Student: How can a small protein grip a surface that mixes charged side chains, nonpolar patches and exposed backbone, when water competes for every polar group? The target is a bacterial methylated-DNA--protein-cysteine methyltransferase, and the design is a 63-residue minibinder.

Target: MTGSAVAYYESPIGLIRVEGGPAGVTRIDFVEARAVPASKAPLPRPVADALRQLEGYFRGTRKEFTVALDLRGTPFQKRVWERLRKVAFGRTTTYKALAKSAGRPAATRAVGGANHRNPVSIVVPCHRVIGSDGRLTGYGGGLWRKDWLLRHEGHDQIKI

Starting binder: EELPPEVRKLIEEFFKEYPEFVLEEIKPLPDGEVKVKVKDKDSGGYLLIFISPDSFEAVFRPR

A model of the two together, with the target as the first chain:
């Protein structure tokens, strides 16, 4: 398998775009409509794995993702995203705690920026990061999706 | 199936790589595009594949 490919998953909260190549998934994000760059490559295994694992996640049969990721960003961004991957299904963390774990405890705003620029939604669980006061404080796919995902994961005391 | 040879080869290669999917439908479309519907054995969801000489697009639709 060569090159990069795009595929889509029809989720309960909207259309999800999955992009990646043989080395791993590079993007998962919510989109309004399909827009297809030309590609002759067969579906890369990481992209197919992501589609099937998203199905398990949304059906409630999967709590952990094992799909290979090819995260692209600055060293700091990648550190933030890797720490995010350690936040388990059904748990949350704060921007402050994430900044500490990423090695820059005073950089809460920079961590928030890295969280917002997360290229691989759900699998890198930026929706699990909330404000120190328990409030939902932003999500690239909209706060209603963040709320949905957290409730899906068993959280029933979410401040909007 | 009477399919363009490149499309037939892509379909054959797909099933070698992904035996977990079961073919349900192959439908030729206008302009040389082919729709292939496959079922994920594990979940019962569907992968819809749209193939032409210049493109490959896949959409996973839950059961």
């Amino acid at each position: 398998m060569t090159g990069s490919a795009v595929a889509y998953y029809e989720s309960p909260i909207g259309l999800i775009r999955v992009e990646g190549g043989p080395a791993g998934v590079t993007r998962i994000d919510f989109v309004e409509a399909r827009a297809v760059p030309a590609s002759k490559a067969p579906l890369p295994r990481p992209v197919a794995d992501a589609l099937r694992q998203l199905e398990g996640y949304f059906r409630g049969t999967r709590k952990e993702f094992t799909v290979a990721l090819d995260l692209r960003g600055t060293p700091f961004q990648k550190r933030v995203w890797e720490r995010l991957r350690k936040v388990a299904f059904g748990r949350t963390t704060t921007y402050k705690a994430l900044a500490k774990s990423a090695g820059r405890p005073a950089a809460t705003r920079a961590v928030g920026g890295a969280n917002h620029r997360n290229p691989v939604s759900i699998v890198v669980p930026c929706h699990r990061v909330i404000g120190s006061d328990g409030r939902l404080t932003g999500y690239g796919g909209g706060l209603w999706r963040k709320d949905w995902l957290l409730r899906h994961e068993g959280h029933d005391q979410i401040k909007i | 199936e009477e399919l363009p040879p490149e499309v037939r080869k892509l379909i054959e290669e797909f099933f070698k790589e992904y035996p977990e999917f079961v073919l349900e439908e192959i439908k030729p479309l206008p302009d040389g595009e082919v729709k292939v519907k496959v079922k994920d054995k594990d979940s019962g969801g569907y992968l819809l594949i749209f193939i032409s000489p210049d493109s490959f697009e896949a959409v996973f639709r839950p059961r």

Tutor: It has to replace that water with suitable partners. Initially, the binder's fourth strand pairs with the backbone of target Y8 and E10, while acidic binder residues meet R45 and R52 on a target helix. All structures and outcomes here are predictions from a model, untested by experiment.

Student: The first trial combines L10M in the binder's helix with E20H in a loop. L10 grazes target K40, and E20 forms salt bridges with target R45 and R52. What happens?

Tutor: The variant ranks far worse, with no reliable placement on the target. Histidine is mostly neutral, so lost charge pairing is plausible, though L10M could contribute.

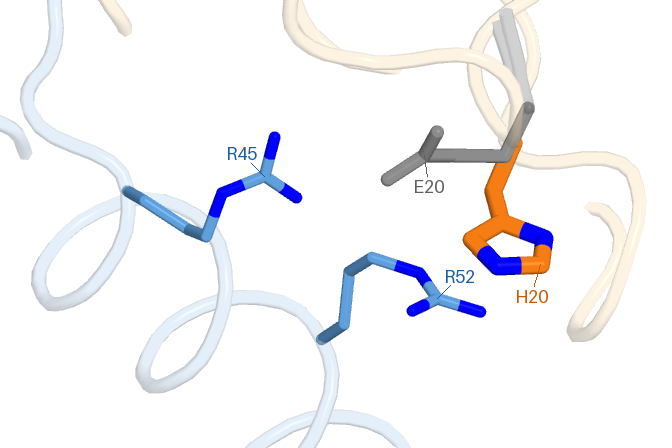
E20H is shown near target R45 and R52, with the old side chain gray, the new one orange and target residues blue. Throughout, dashed lines are the polar contacts of just the one model drawn; a bond that most other predictions lack is treated as absent in the text.

Student: What about E57G alone? In the fourth strand, E57 rests against target Y8 and forms a salt bridge with target R34.

Tutor: The predicted effect is strongly negative, and the complex becomes uncertain. Glycine removes the side chain and loosens the backbone, which this particular sequence apparently cannot absorb.

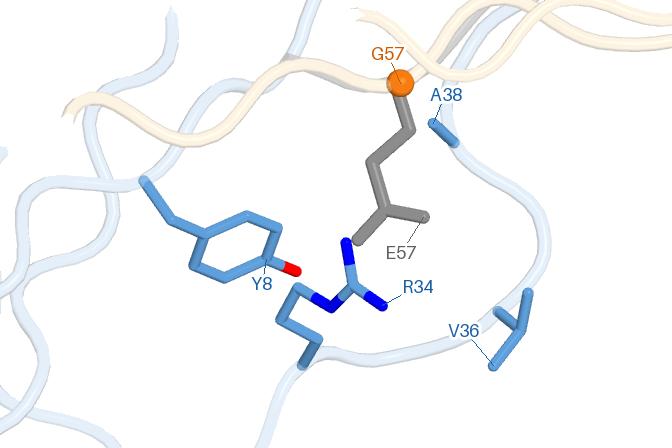
E57G is shown with target Y8, R34, V36 and A38.

Student: Next come Y18F and S55T. Loop residue Y18 contacts target L43, R45 and A48 and hydrogen-bonds to the backbone there. Strand residue S55 brushes target A38 and S39.

Tutor: This ranks better and becomes the baseline. F18 keeps the packing without the hydrogen bonds, and T55 only skims target S39 and K40. The patch may suit a ring with no hydroxyl to desolvate, but neither substitution is isolated.

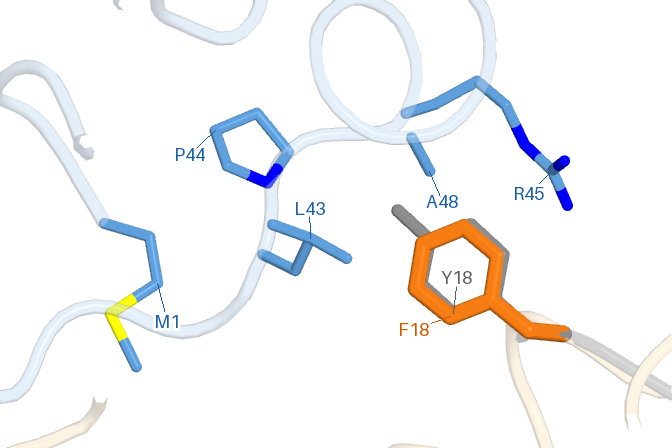
Y18F is shown with target L43, P44, R45 and A48.

Student: How do E20L and D40E fare? E20 pairs with target R45 and R52, and D40, in the second strand, also pairs with R52.

Tutor: They are far inferior by the score, yielding no dependable complex. Leucine cannot balance an arginine's charge, and the longer glutamate may misplace its carboxylate.

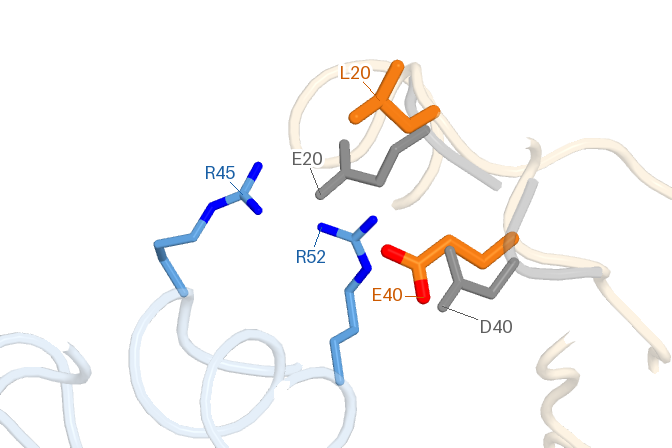
D40E and E20L are overlaid on the earlier pose beside target R45 and R52.

Student: And P53A, F56M and E57G? Loop residue P53 hydrogen-bonds through its backbone to target K40. F56, in the fourth strand, lies against target K40 and L43, and E57 pairs with target R34.

Tutor: Together they rank far worse, with no clear binding position. Losing a rigid proline, a ring and a charge may loosen this whole segment.

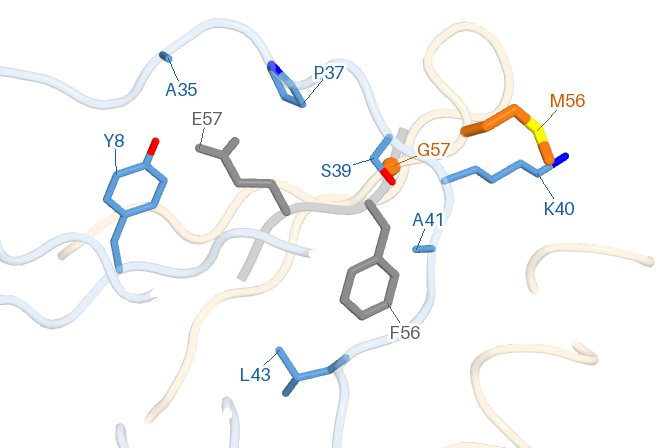
F56M and E57G are overlaid on the earlier pose near target Y8, P37, K40 and L43.

Student: What does K35L do? K35, in the second strand, has no lasting contact with the target.

Tutor: The predicted effect is positive, so it joins the baseline. L35 also stays off the target. Binder F56 loses its backbone pairing with target S39, and binder E20 approaches the like-charged target D49, so the contacts don't explain the gain.

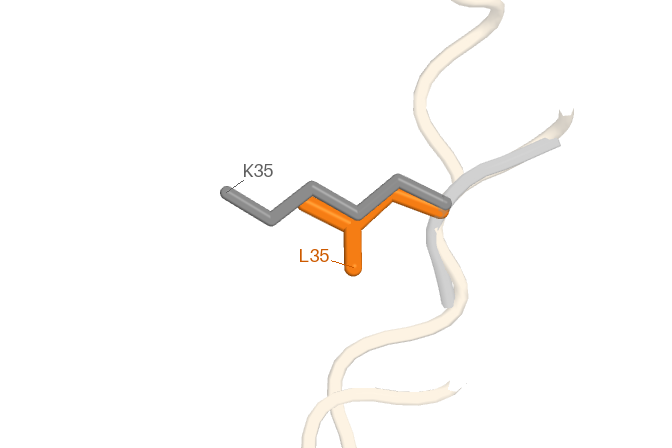
K35L is shown with no target residue close enough to draw.

Student: Now take E17D, F21L and E57N. Helix residue E17 pairs with target R45, first-strand F21 leans on target R52, and E57 touches target Y8, R34 and P37.

Tutor: This is expected to be a much weaker binder, and its placement is unresolved. Shorter reach, a missing ring or a lost charge could each disturb an arginine contact.

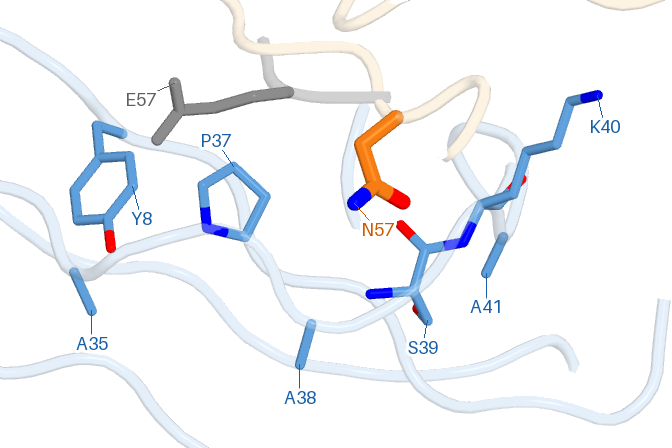
E57N is overlaid on the earlier pose near target Y8, A35 and P37.

Student: What of F18Y, F21M and D40E? F18 covers target L43, R45 and A48, while F21 and D40 meet target R52.

Tutor: The variant ranks far worse, without a trustworthy complex. Tyrosine at 18 is compatible with the starting interface, so suspicion leans toward the substitutions around target R52.

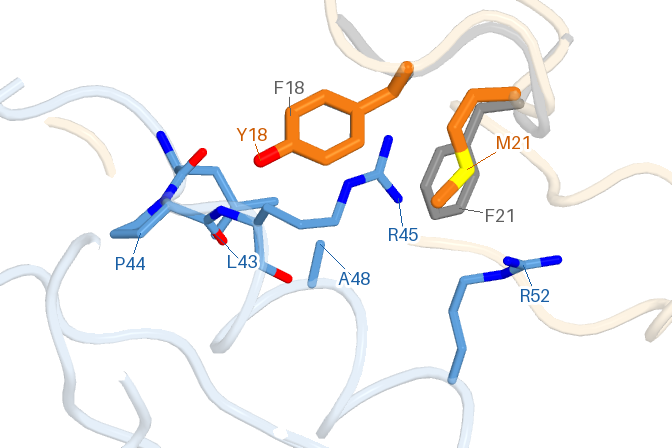
F18Y and F21M are overlaid on the earlier pose with target L43, R45, A48 and R52.

Student: Then P53W with F60L? P53 bonds to target K40. F60 pairs with the backbone of target Y8 and E10, its ring against target Y9, L51 and E55.

Tutor: The predicted effect is strongly negative. The binder is placed differently, with L60 against target D147 and I160 and W53 making no lasting contact. The ring may help hold the original arrangement, though the proline could matter too.

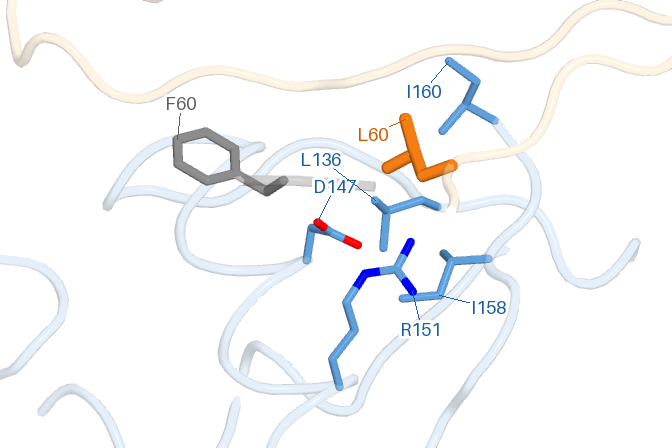
F60L is shown near target D147, R151, I158 and I160, with the baseline binder overlaid on the variant's pose.

Student: How about E17Q and F56M? E17 has its salt bridge to target R45, and F56 sits on target K40, P42 and L43.

Tutor: The pair is far inferior by the score, with no settled placement. Glutamine lacks the charge and methionine the flat ring, and either loss might be responsible.

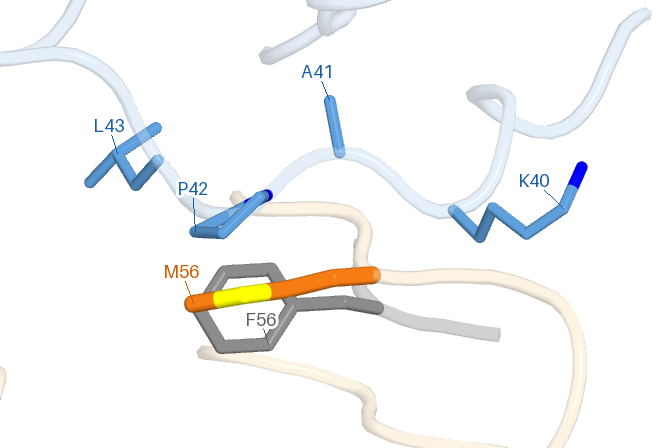
F56M is shown with target K40, A41, P42 and L43.

Student: What if F18N alone replaces the ring lying on target L43, R45 and A48?

Tutor: It ranks worse. N18 only grazes target R45 and A48, and binder E17 loses its salt bridge to that arginine, although binder A58 gains contact with target L43. A small polar amide probably covers this patch less well than a ring.

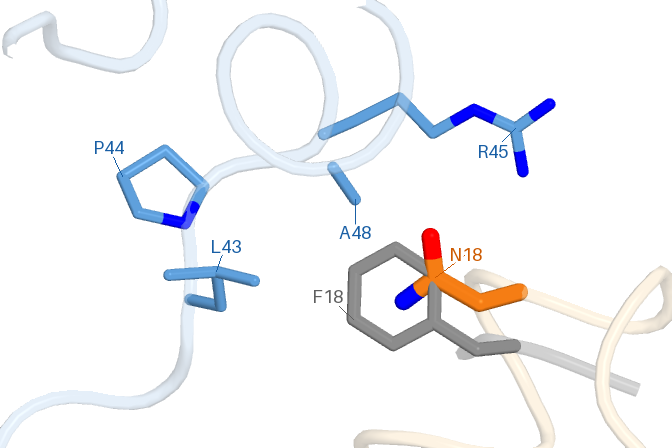
F18N is shown with target L43, P44, R45 and A48.

Student: And F56M with E57G? F56 contacts target K40, P42 and L43, and E57 contacts target Y8, R34 and P37.

Tutor: A much weaker binder is expected, and no credible complex emerges. Making adjacent positions more flexible may unsettle the pairing strand.

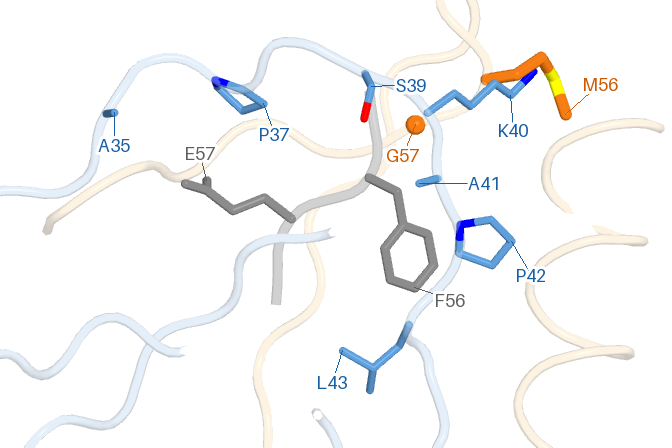
F56M and E57G are overlaid on the earlier pose near target P37, K40, P42 and L43.

Student: The next trial has E1Q, L23N and F60Y. Terminal E1 and first-strand L23 lack stable target contacts, while F60 lies on target Y9, L51 and E55.

Tutor: It is superior by the score, and all three enter the baseline. Y60 keeps the same packing and backbone bonds, Q1 and N23 remain uninvolved, and binder F56 regains its pairing with target S39. A hydroxyl might suit the polar edge near target E55, but the credit cannot be divided.

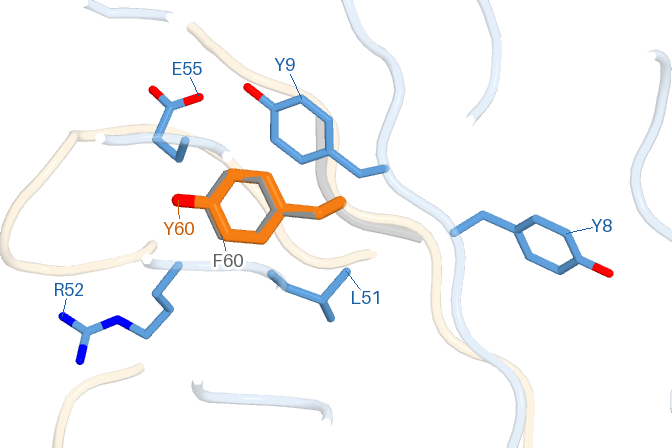
F60Y is shown with target Y8, Y9, L51, R52 and E55.

Student: What does E57G alone do on this baseline? E57 still touches target Y8 and P37 and pairs with target R34.

Tutor: It ranks about the same, so E57 stays. G57 has no lasting contact, and binder T55 leaves target P37. Given the large penalty in the starting design, the intervening substitutions may have made this side chain dispensable.

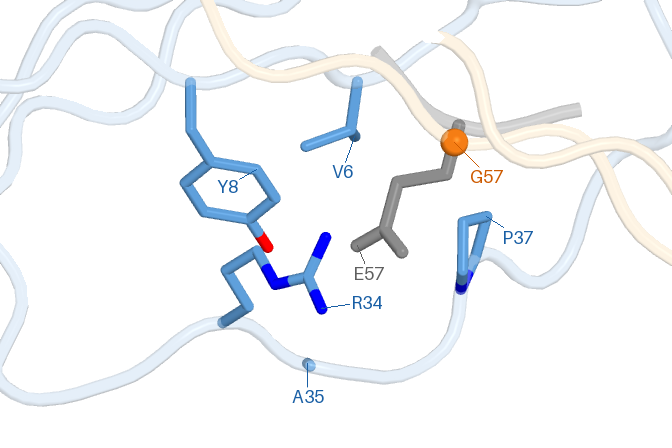
E57G is shown with target V6, Y8, R34, A35 and P37.

Student: Consider D54E, F56M and R63N. Loop residue D54 skims target S39 and K40, terminal R63 brushes target E55, and F56 rests on target K40, P42 and L43.

Tutor: The predicted effect is strongly negative, leaving the placement in doubt. F56M recurs in such results, which suggests that the ring matters, but it never appears alone.

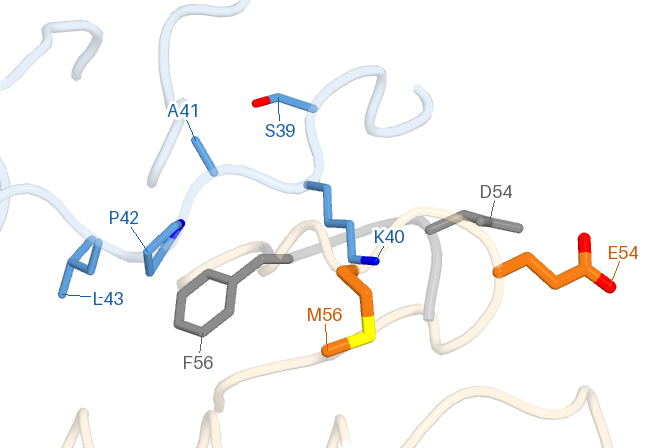
F56M and D54E are overlaid on the earlier pose near target S39, K40, P42 and L43.

Student: What about E33R, a charge reversal in the second strand, where E33 makes no persistent target contact?

Tutor: It ranks better and is carried forward. R33 makes no persistent contact either. Binder F56 gains packing on target A41, while binder S43 loses a backbone hydrogen bond to target R59. The benefit is presumably indirect, and these contacts leave it unexplained.

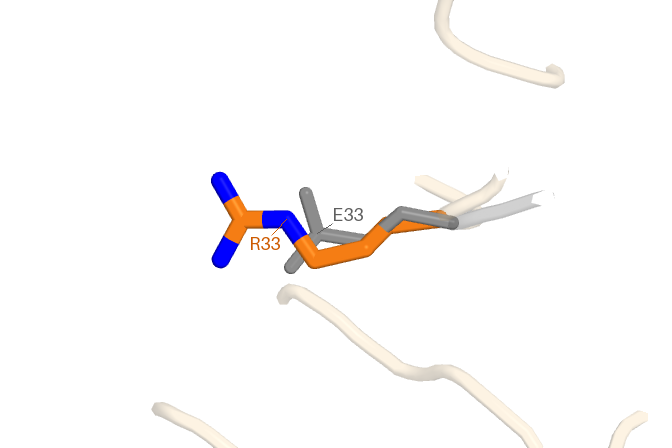
E33R is shown with no target residue close enough to draw.

Student: And F50V? In the third strand, F50 only just reaches target R34.

Tutor: The predicted effect is about neutral, and F50 is kept. V50 is out of contact, and binder T55 and F56 lose packing on target P37 and K40, respectively. Binder E57 also loses its salt bridge to target R34, again suggesting that it is now optional.

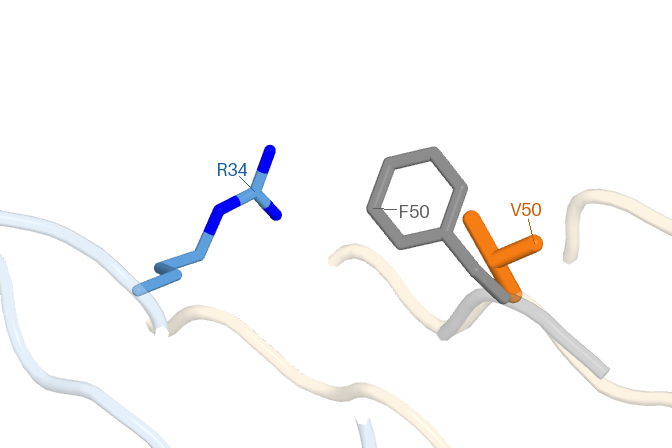
F50V is shown with target R34.

Student: How does D42E fare? Loop residue D42 forms a salt bridge with target R52.

Tutor: It is roughly level by the score, so the baseline stands. E42 keeps the salt bridge, probably because the loop accommodates the extra length.

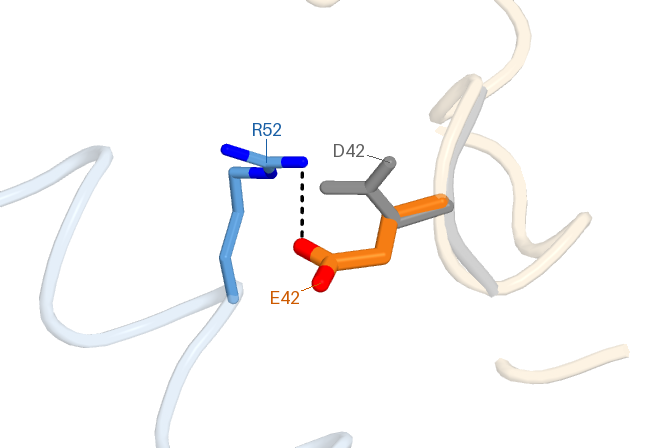
D42E is shown with target R52.

Student: What about A58L? In the fourth strand, A58 pairs backbone to backbone with target Y8.

Tutor: It ranks far worse, with no convincing complex. Leucine may be too bulky to fit while the strands stay within hydrogen-bonding distance.

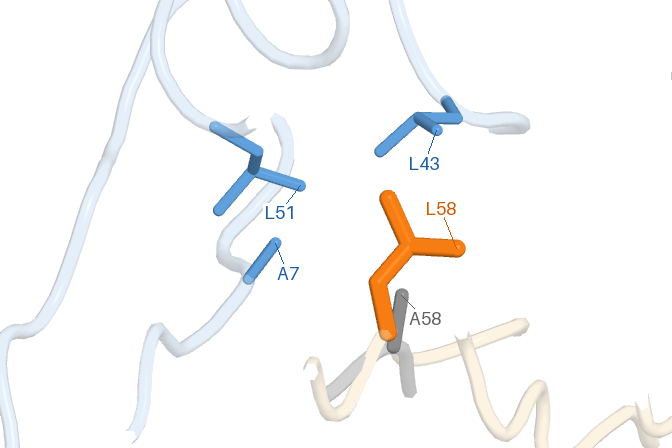
A58L is overlaid on the earlier pose near target A7, L43 and L51.

Student: Which design is best overall?

Tutor: The one carrying E1Q, Y18F, L23N, E33R, K35L, S55T and F60Y. It ranks far better than the start, and its interface is predicted with confidence.

Final binder: QELPPEVRKLIEEFFKEFPEFVNEEIKPLPDGRVLVKVKDKDSGGYLLIFISPDTFEAVYRPR

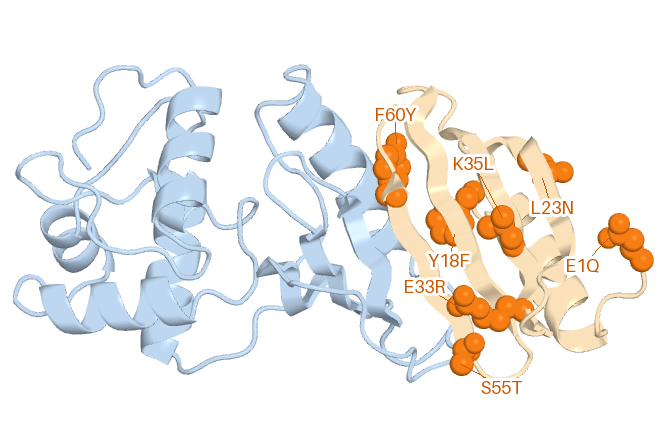
The whole final complex is shown with the target pale blue, the binder pale orange and side chains that differ from the start as orange spheres.

Student: So what does this target want from a binder?

Tutor: The predictions favor a strand whose positions 56, 58 and 60 pair with the backbone of target S39, Y8 and E10. Position 58 appears to need a small side chain. Rings seem best at 56, against target K40 through L43, and at 60, against target Y9, L51 and E55, though that evidence comes from combined substitutions. Phenylalanine at 18 suits the patch around target L43 and A48.

They also favor acids around target R45 and R52, supplied by binder E17, E20, D40 and D42, with binder F21 lying against the latter arginine. Either acid serves at 42, the need for E57 depends on the surrounding sequence, and positions off the interface, such as 33 and 35, can help. The predictions argue most directly against bulk at 58 and a small polar residue at 18, and more tentatively against removing the rings at 21, 56 and 60 or altering the acids at 17, 20 and 40.